Client: The target is an ABM domain-containing protein: MSRVTFVSRMTVKEGREADFVRLCKQLTEKVHASEPDTLYYEFFRLREPRRYAVIESFASQEAEEAHMNSAALAELGPGIIDCLDGEYVREYLDPFEAP

The starting nanobody, numbered sequentially like the target, is: QVQLQESGGGLVAAGGSLRLSCAASGNSRYGLLAGWYRQAPGKERELVASIFLNVKPNYADSVKGRFTISRDNAKNTVYLAMASLKPEDTAVYYCAASERVRGPFSPITESEFDYWGQGTQVTVSS

Predicted starting complex, target first:
């Protein structure tokens, strides 16, 4: 099945970056430990203040859905989202052979 | 593009329960943000519940503790489980979705939603 890849860019509330980074690290550790079909999962600082990105790549749509329904995301996702304020944009990145 | 279709509405006695479903079709995923709005006769449309991904539900004060929003990404469907229904819950219920958030997460405003369903009637008899 087709690989699924996207980048999400987001903005973190003033004063919440330390919490955001801590929670993102915890989530990343759990994803790497428990999701063999999640091929890439990393958060990044962007160069603008309080701007961050995550790049995620999954072996299939089923793998993406499993991540979205995972216990790790259910546990840590709410706290990460509580740190956000402002624009959040997800952009799917299709390989050249995608339909 | 994305087309949304509600189902599960109907007539129910006060104190009863319903589960609304909203199926998305077309070439896109359901998106990042989903919500349910309602409009009673003579009133403005109001937010009932919204959810970001699967993990951040938010509710109008009038439905907290009685309604639950959820989504099933495999079925590309969003649900509103409604319990302890009251006559004042009578309205047309609309589902809505978006593939981005443009402004603050609290509160999510109606302008954030790009796609809307046609609506399903919920009538709660006393």

Consultant: Every structure and outcome here is a computed prediction, not a laboratory measurement.

Client: Does N54H+E99P+R100K+V101W make the nanobody stickier?

Consultant: No, it is predicted to be far less sticky, with no reliable pose. Originally, CDR2's N54 hydrogen-bonds to target N69. In CDR3, R100 forms a salt bridge with target E87, V101 pairs backbones with target Y88, and E99 has no steady contact. Any of these mutations could be responsible.

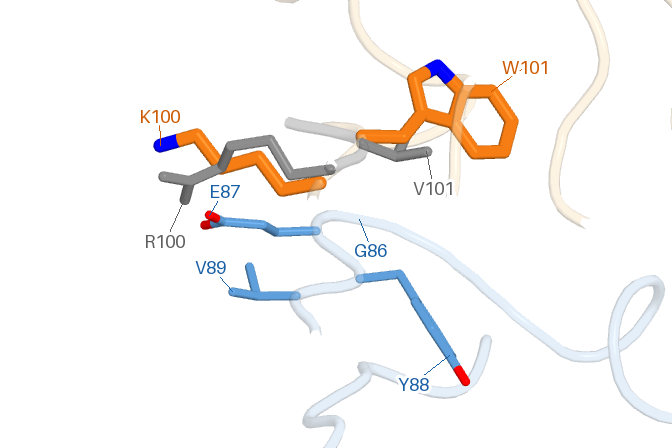
R100K+V101W near target E87, Y88 and V89, with old side chains gray, new ones orange and target residues blue. Dashes in these pictures mark polar contacts in a single prediction; the text counts only contacts that most of the models share.

Client: My colleague thinks R29V+V101F binds more poorly than the incumbent. Is that true?

Consultant: Yes, far more poorly in the prediction, with no trustworthy placement. Valine cannot replace the salt bridge from CDR1's R29 to target E64, and a ring at 101 might crowd the backbone pairing.

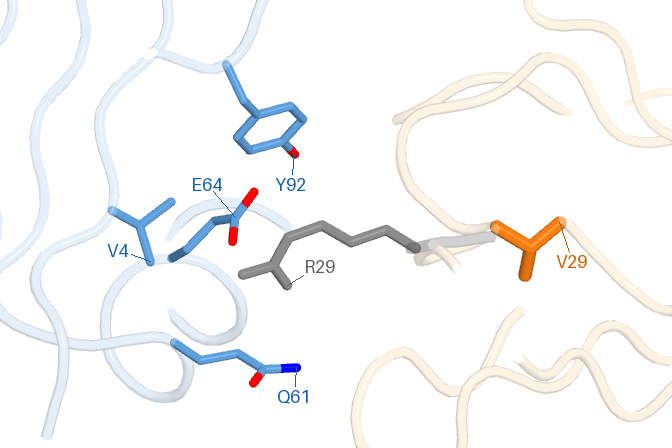
R29V, laid onto the earlier design's pose, near target Q61, E64 and Y92.

Client: Assume R29K+P104S is introduced. Does binding drop?

Consultant: No, it is predicted to stay about level. Lysine only grazes target Q61 and E64, while serine, like proline, brushes target D85 and G86. The salt bridges from binder positions 29 and 100 both disappear, so neither seems essential.

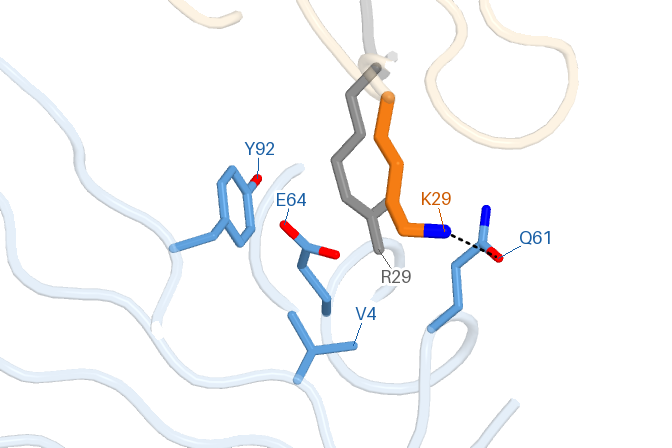
R29K near target Q61, E64 and Y92.

Client: What verdict would you give F105L+E112D?

Consultant: Unfavourable; predicted binding goes down, and the pose is uncertain. CDR3's F105 rests on hydrophobic target residues I81, L84 and Y88, whereas E112 has no steady partner. Losing the ring is the likelier cause.

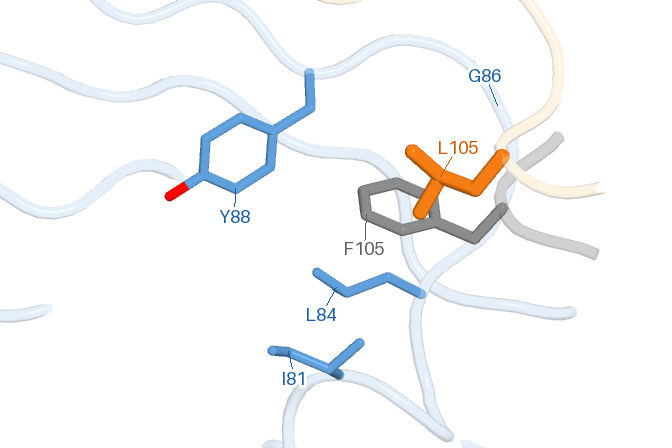
F105L near target I81, L84 and Y88.

Client: Does V55I+P57A render the binder less effective?

Consultant: No, it is modelled as more effective and becomes the incumbent. In CDR2, isoleucine covers the same helical patch as valine, target L73, G77, P78 and I81, perhaps filling it better. Position 57 has no steady contact either way, though alanine may relax the loop. Binder N54 gains a hydrogen bond to target M68's backbone, while R100 loses its salt bridge.

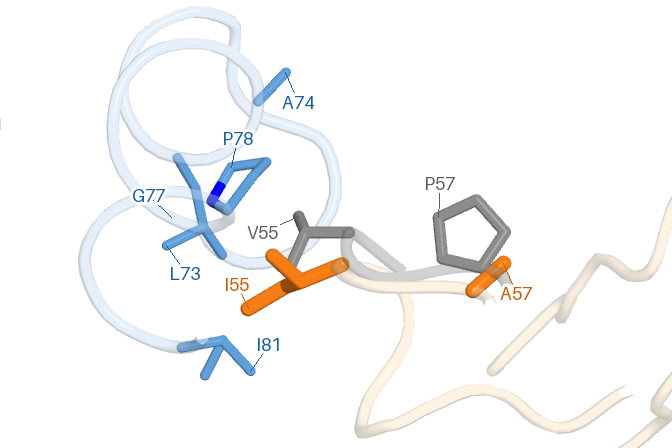
V55I+P57A near target L73, G77, P78 and I81.

Client: Is F105L alone stickier?

Consultant: No, less sticky by prediction. Phenylalanine lies against target L84, D85 and Y88, its backbone hydrogen-bonding to D85; leucine merely skims target I81. The broad, flat ring probably seats this loop better.

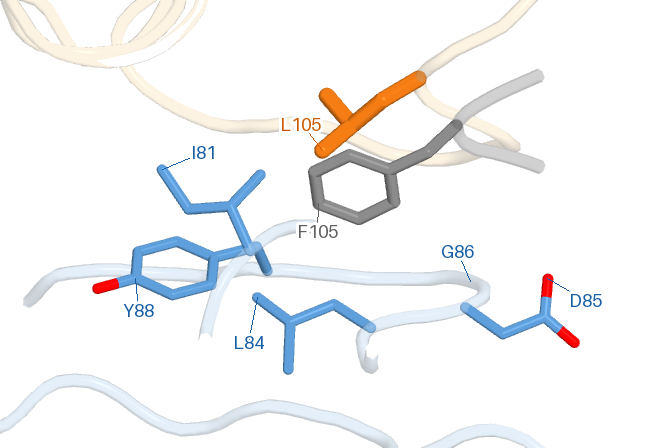
F105L near target I81, L84, D85 and Y88.

Client: My colleague expects F52Y to weaken binding. Do you agree?

Consultant: Yes, predicted binding falls steeply, and no convincing pose remains. CDR2's F52 sits against target I81 and Y88. Tyrosine adds only a hydroxyl, which may lack room or a polar partner there.

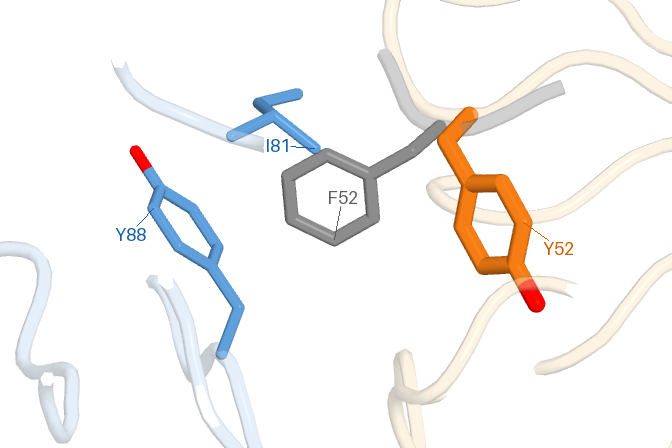
F52Y near target I81 and Y88.

Client: With Y30N+V101G, is a drop expected?

Consultant: Yes, a drop is predicted. In CDR1, asparagine reaches target Y92, where tyrosine has no steady contact. Glycine keeps the backbone bond to target Y88 but loses valine's packing there. Binder N54 and F105 also lose hydrogen bonds to target M68 and D85, respectively, which may outweigh the gain.

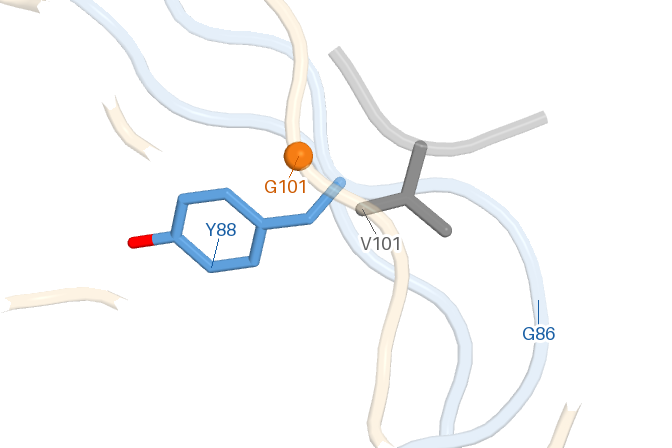
V101G near target G86 and Y88.

Client: How would you judge L32A+F52L+P104I+S106F?

Consultant: Very unfavourable; computed binding plunges, without a dependable pose. CDR1's L32 leans on target Y88 and R90, so shrinking it along with F52 plausibly strips the cover from Y88. Binder P104 and S106 contribute little contact, but their replacements could distort CDR3.

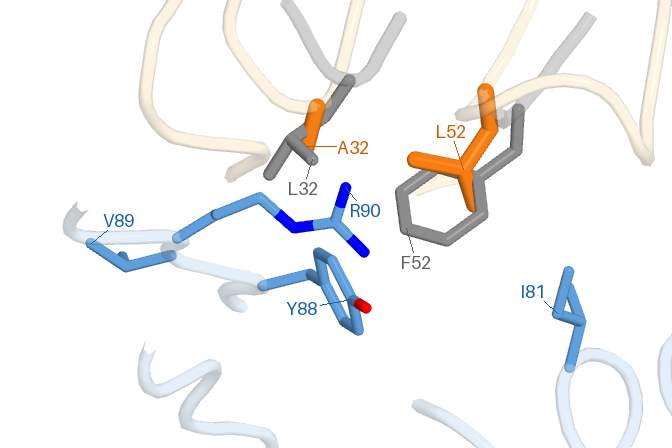
L32A+F52L near target I81, Y88 and R90.

Client: Does G31L make binding less effective?

Consultant: No, predicted binding improves, and this variant takes over as incumbent. Neither residue at this CDR1 position steadily touches the target, so contacts don't explain the gain. Leucine might restrict a flexible loop.

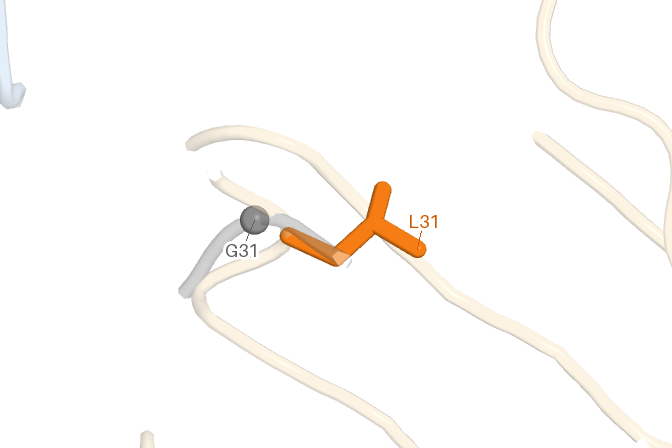
G31L, with no target residue close enough to draw.

Client: Does L32I+V101G add stickiness?

Consultant: No, the model makes it less sticky. Isoleucine keeps target Y88 but trades R90 for V89, and glycine again retains the backbone bond without the packing. Binder N54's lost bond to target N69 may contribute.

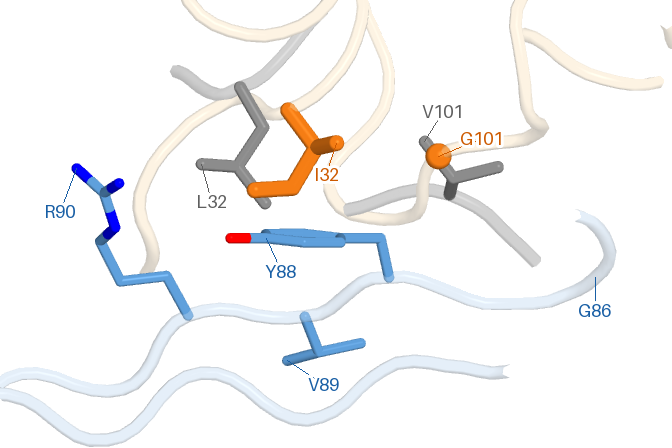
L32I+V101G near target Y88, V89 and R90.

Client: Is my colleague right that V101G+F105L binds more poorly?

Consultant: Yes, much more poorly, as computed. Leucine leaves phenylalanine's site on target I81, L84, D85, G86 and Y88 for target K13. Glycine keeps its backbone bond, but both positions stop packing against target Y88, which may compound the damage.

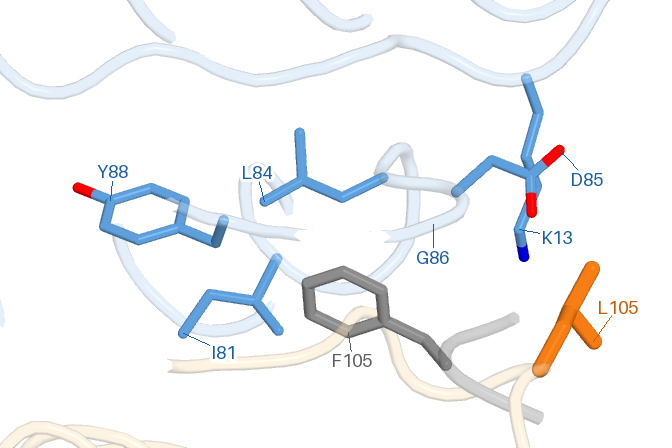
F105L near target K13, I81, L84 and Y88.

Client: Suppose R100I+G103T goes in. Does binding fall?

Consultant: Yes, it is predicted to fall sharply. Arginine's packing against target V89 gives way to glancing contacts, and threonine loses G103's backbone bond to target G86. These branched side chains may keep CDR3 from lying close to the target.

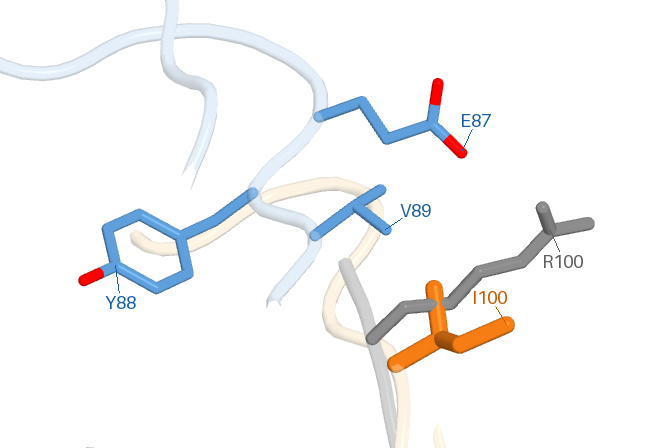
R100I near target E87, Y88 and V89.

Client: What is your verdict on N54S+I55V?

Consultant: Unfavourable; modelled binding declines. Serine is probably too short to reproduce asparagine's hydrogen bonds to target M68 and N69, and only grazes M68. Valine keeps isoleucine's partners with less bulk. Their separate effects are unknown.

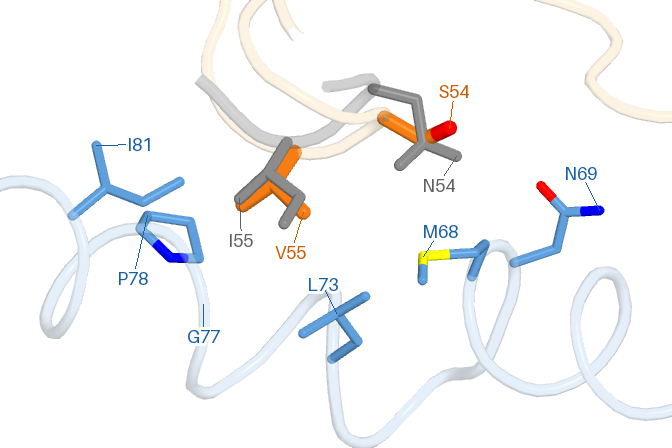
N54S+I55V near target M68, N69, L73 and I81.

Client: Does Y30N+L32I+V101G+P107D leave the binder less effective?

Consultant: No, it is predicted to be more effective and becomes the incumbent. Binder positions 30 and 32 keep their partners, target Y92 and target Y88 and R90, respectively, while G101 preserves its backbone bond. Binder R100 and R102 gain packing on target E87 and G86, although F105 leaves I81 and L84. Position 107, previously without steady contact, now puts a negative charge near target D85, normally a liability. The contacts don't settle why this combination helps when subsets hurt earlier.

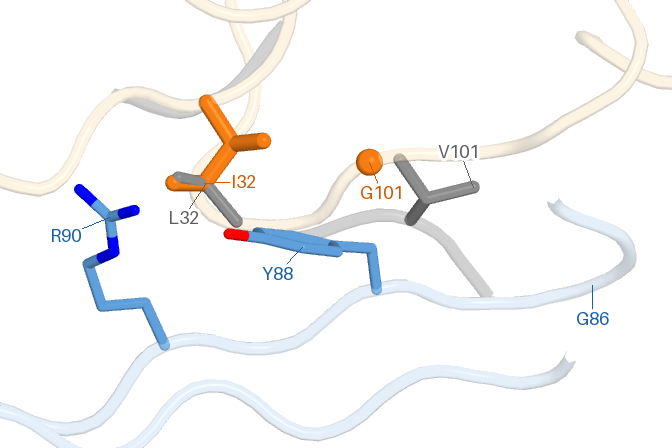
L32I+V101G near target G86, Y88 and R90.

Client: Is N30G+N54D+R102V+P104V any stickier?

Consultant: No, far less sticky in the model. Glycine hardly reaches target Y92, and V104 loses proline's faint contacts. D54 loses the bonds to target M68 and N69, plausibly because aspartate lacks asparagine's side-chain hydrogen donor. V102 keeps target G86 but loses E87, and binder G103's backbone bond disappears. No single cause is isolated.

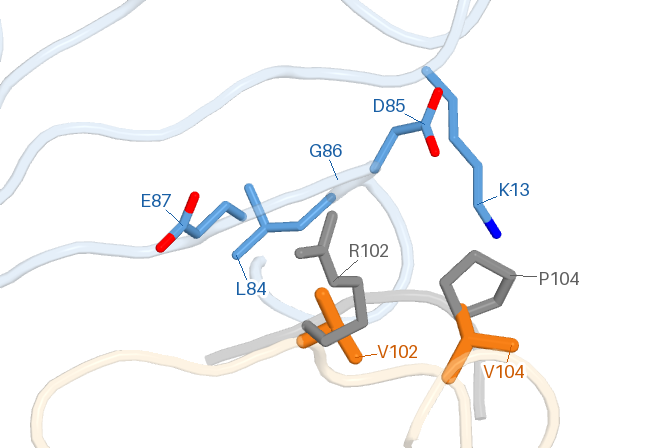
R102V+P104V near target D85, G86 and E87.

Client: My colleague suspects G101V weakens binding. Is that so?

Consultant: Yes, predicted binding is weaker. Valine keeps the backbone bond to target Y88 and adds one to E87, but binder R100 loses its packing and salt bridge with E87. In this background, glycine seems to let CDR3 settle more favourably.

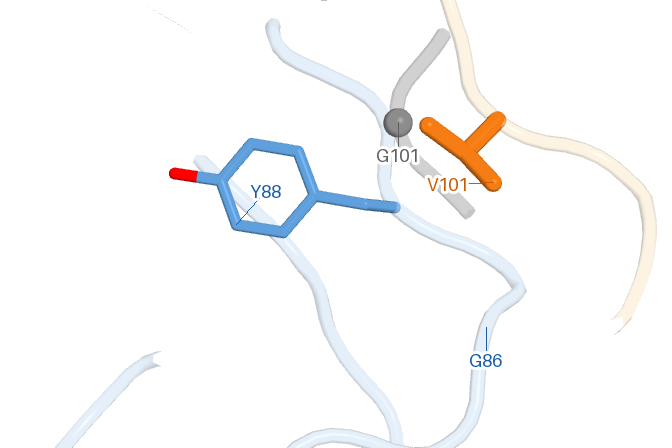
G101V near target G86 and Y88.

Client: Which design is best overall?

Consultant: The one carrying Y30N+G31L+L32I+V55I+P57A+V101G+P107D, predicted to bind far better than the start, with a confidently modelled interface: QVQLQESGGGLVAAGGSLRLSCAASGNSRNLILAGWYRQAPGKERELVASIFLNIKANYADSVKGRFTISRDNAKNTVYLAMASLKPEDTAVYYCAASERGRGPFSDITESEFDYWGQGTQVTVSS

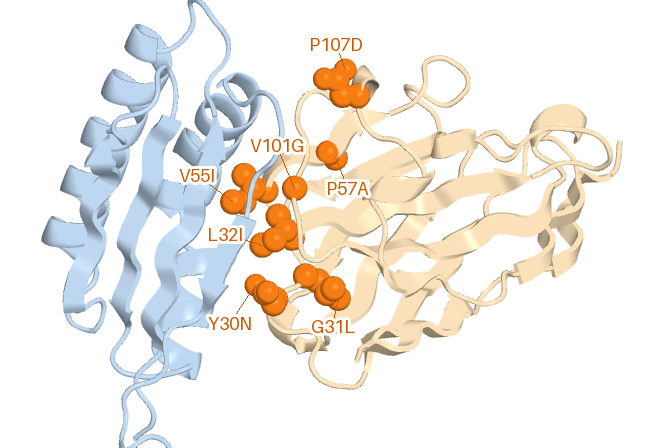
The final complex, with target pale blue, binder pale orange and side chains that differ from the start as orange spheres.

Client: What does this target want from a binder?

Consultant: The predictions favor hydrophobic cover for target I81, Y88 and the helical patch around L73, supplied by binder F52, I55 and leucine or isoleucine at 32. Beside these, asparagine at binder 54 provides hydrogen bonds to target M68 and N69, K56 pairs with target D82, and R29 and N30 rest on target Y92.

They also favor a CDR3 lying close along the target's loop, with binder 101 and G103 bonding backbone to backbone with Y88 and G86, and arginines at 100 and 102 against E87. Glycine is preferred at 101 in the final setting, though variants carrying it fare worse earlier.

Avoid tyrosine at binder 52 and leucine at 105, even though F105 is not a main contact in the final model. Be wary of replacing N54 or putting aromatics at 101, although that evidence comes only from combined mutations.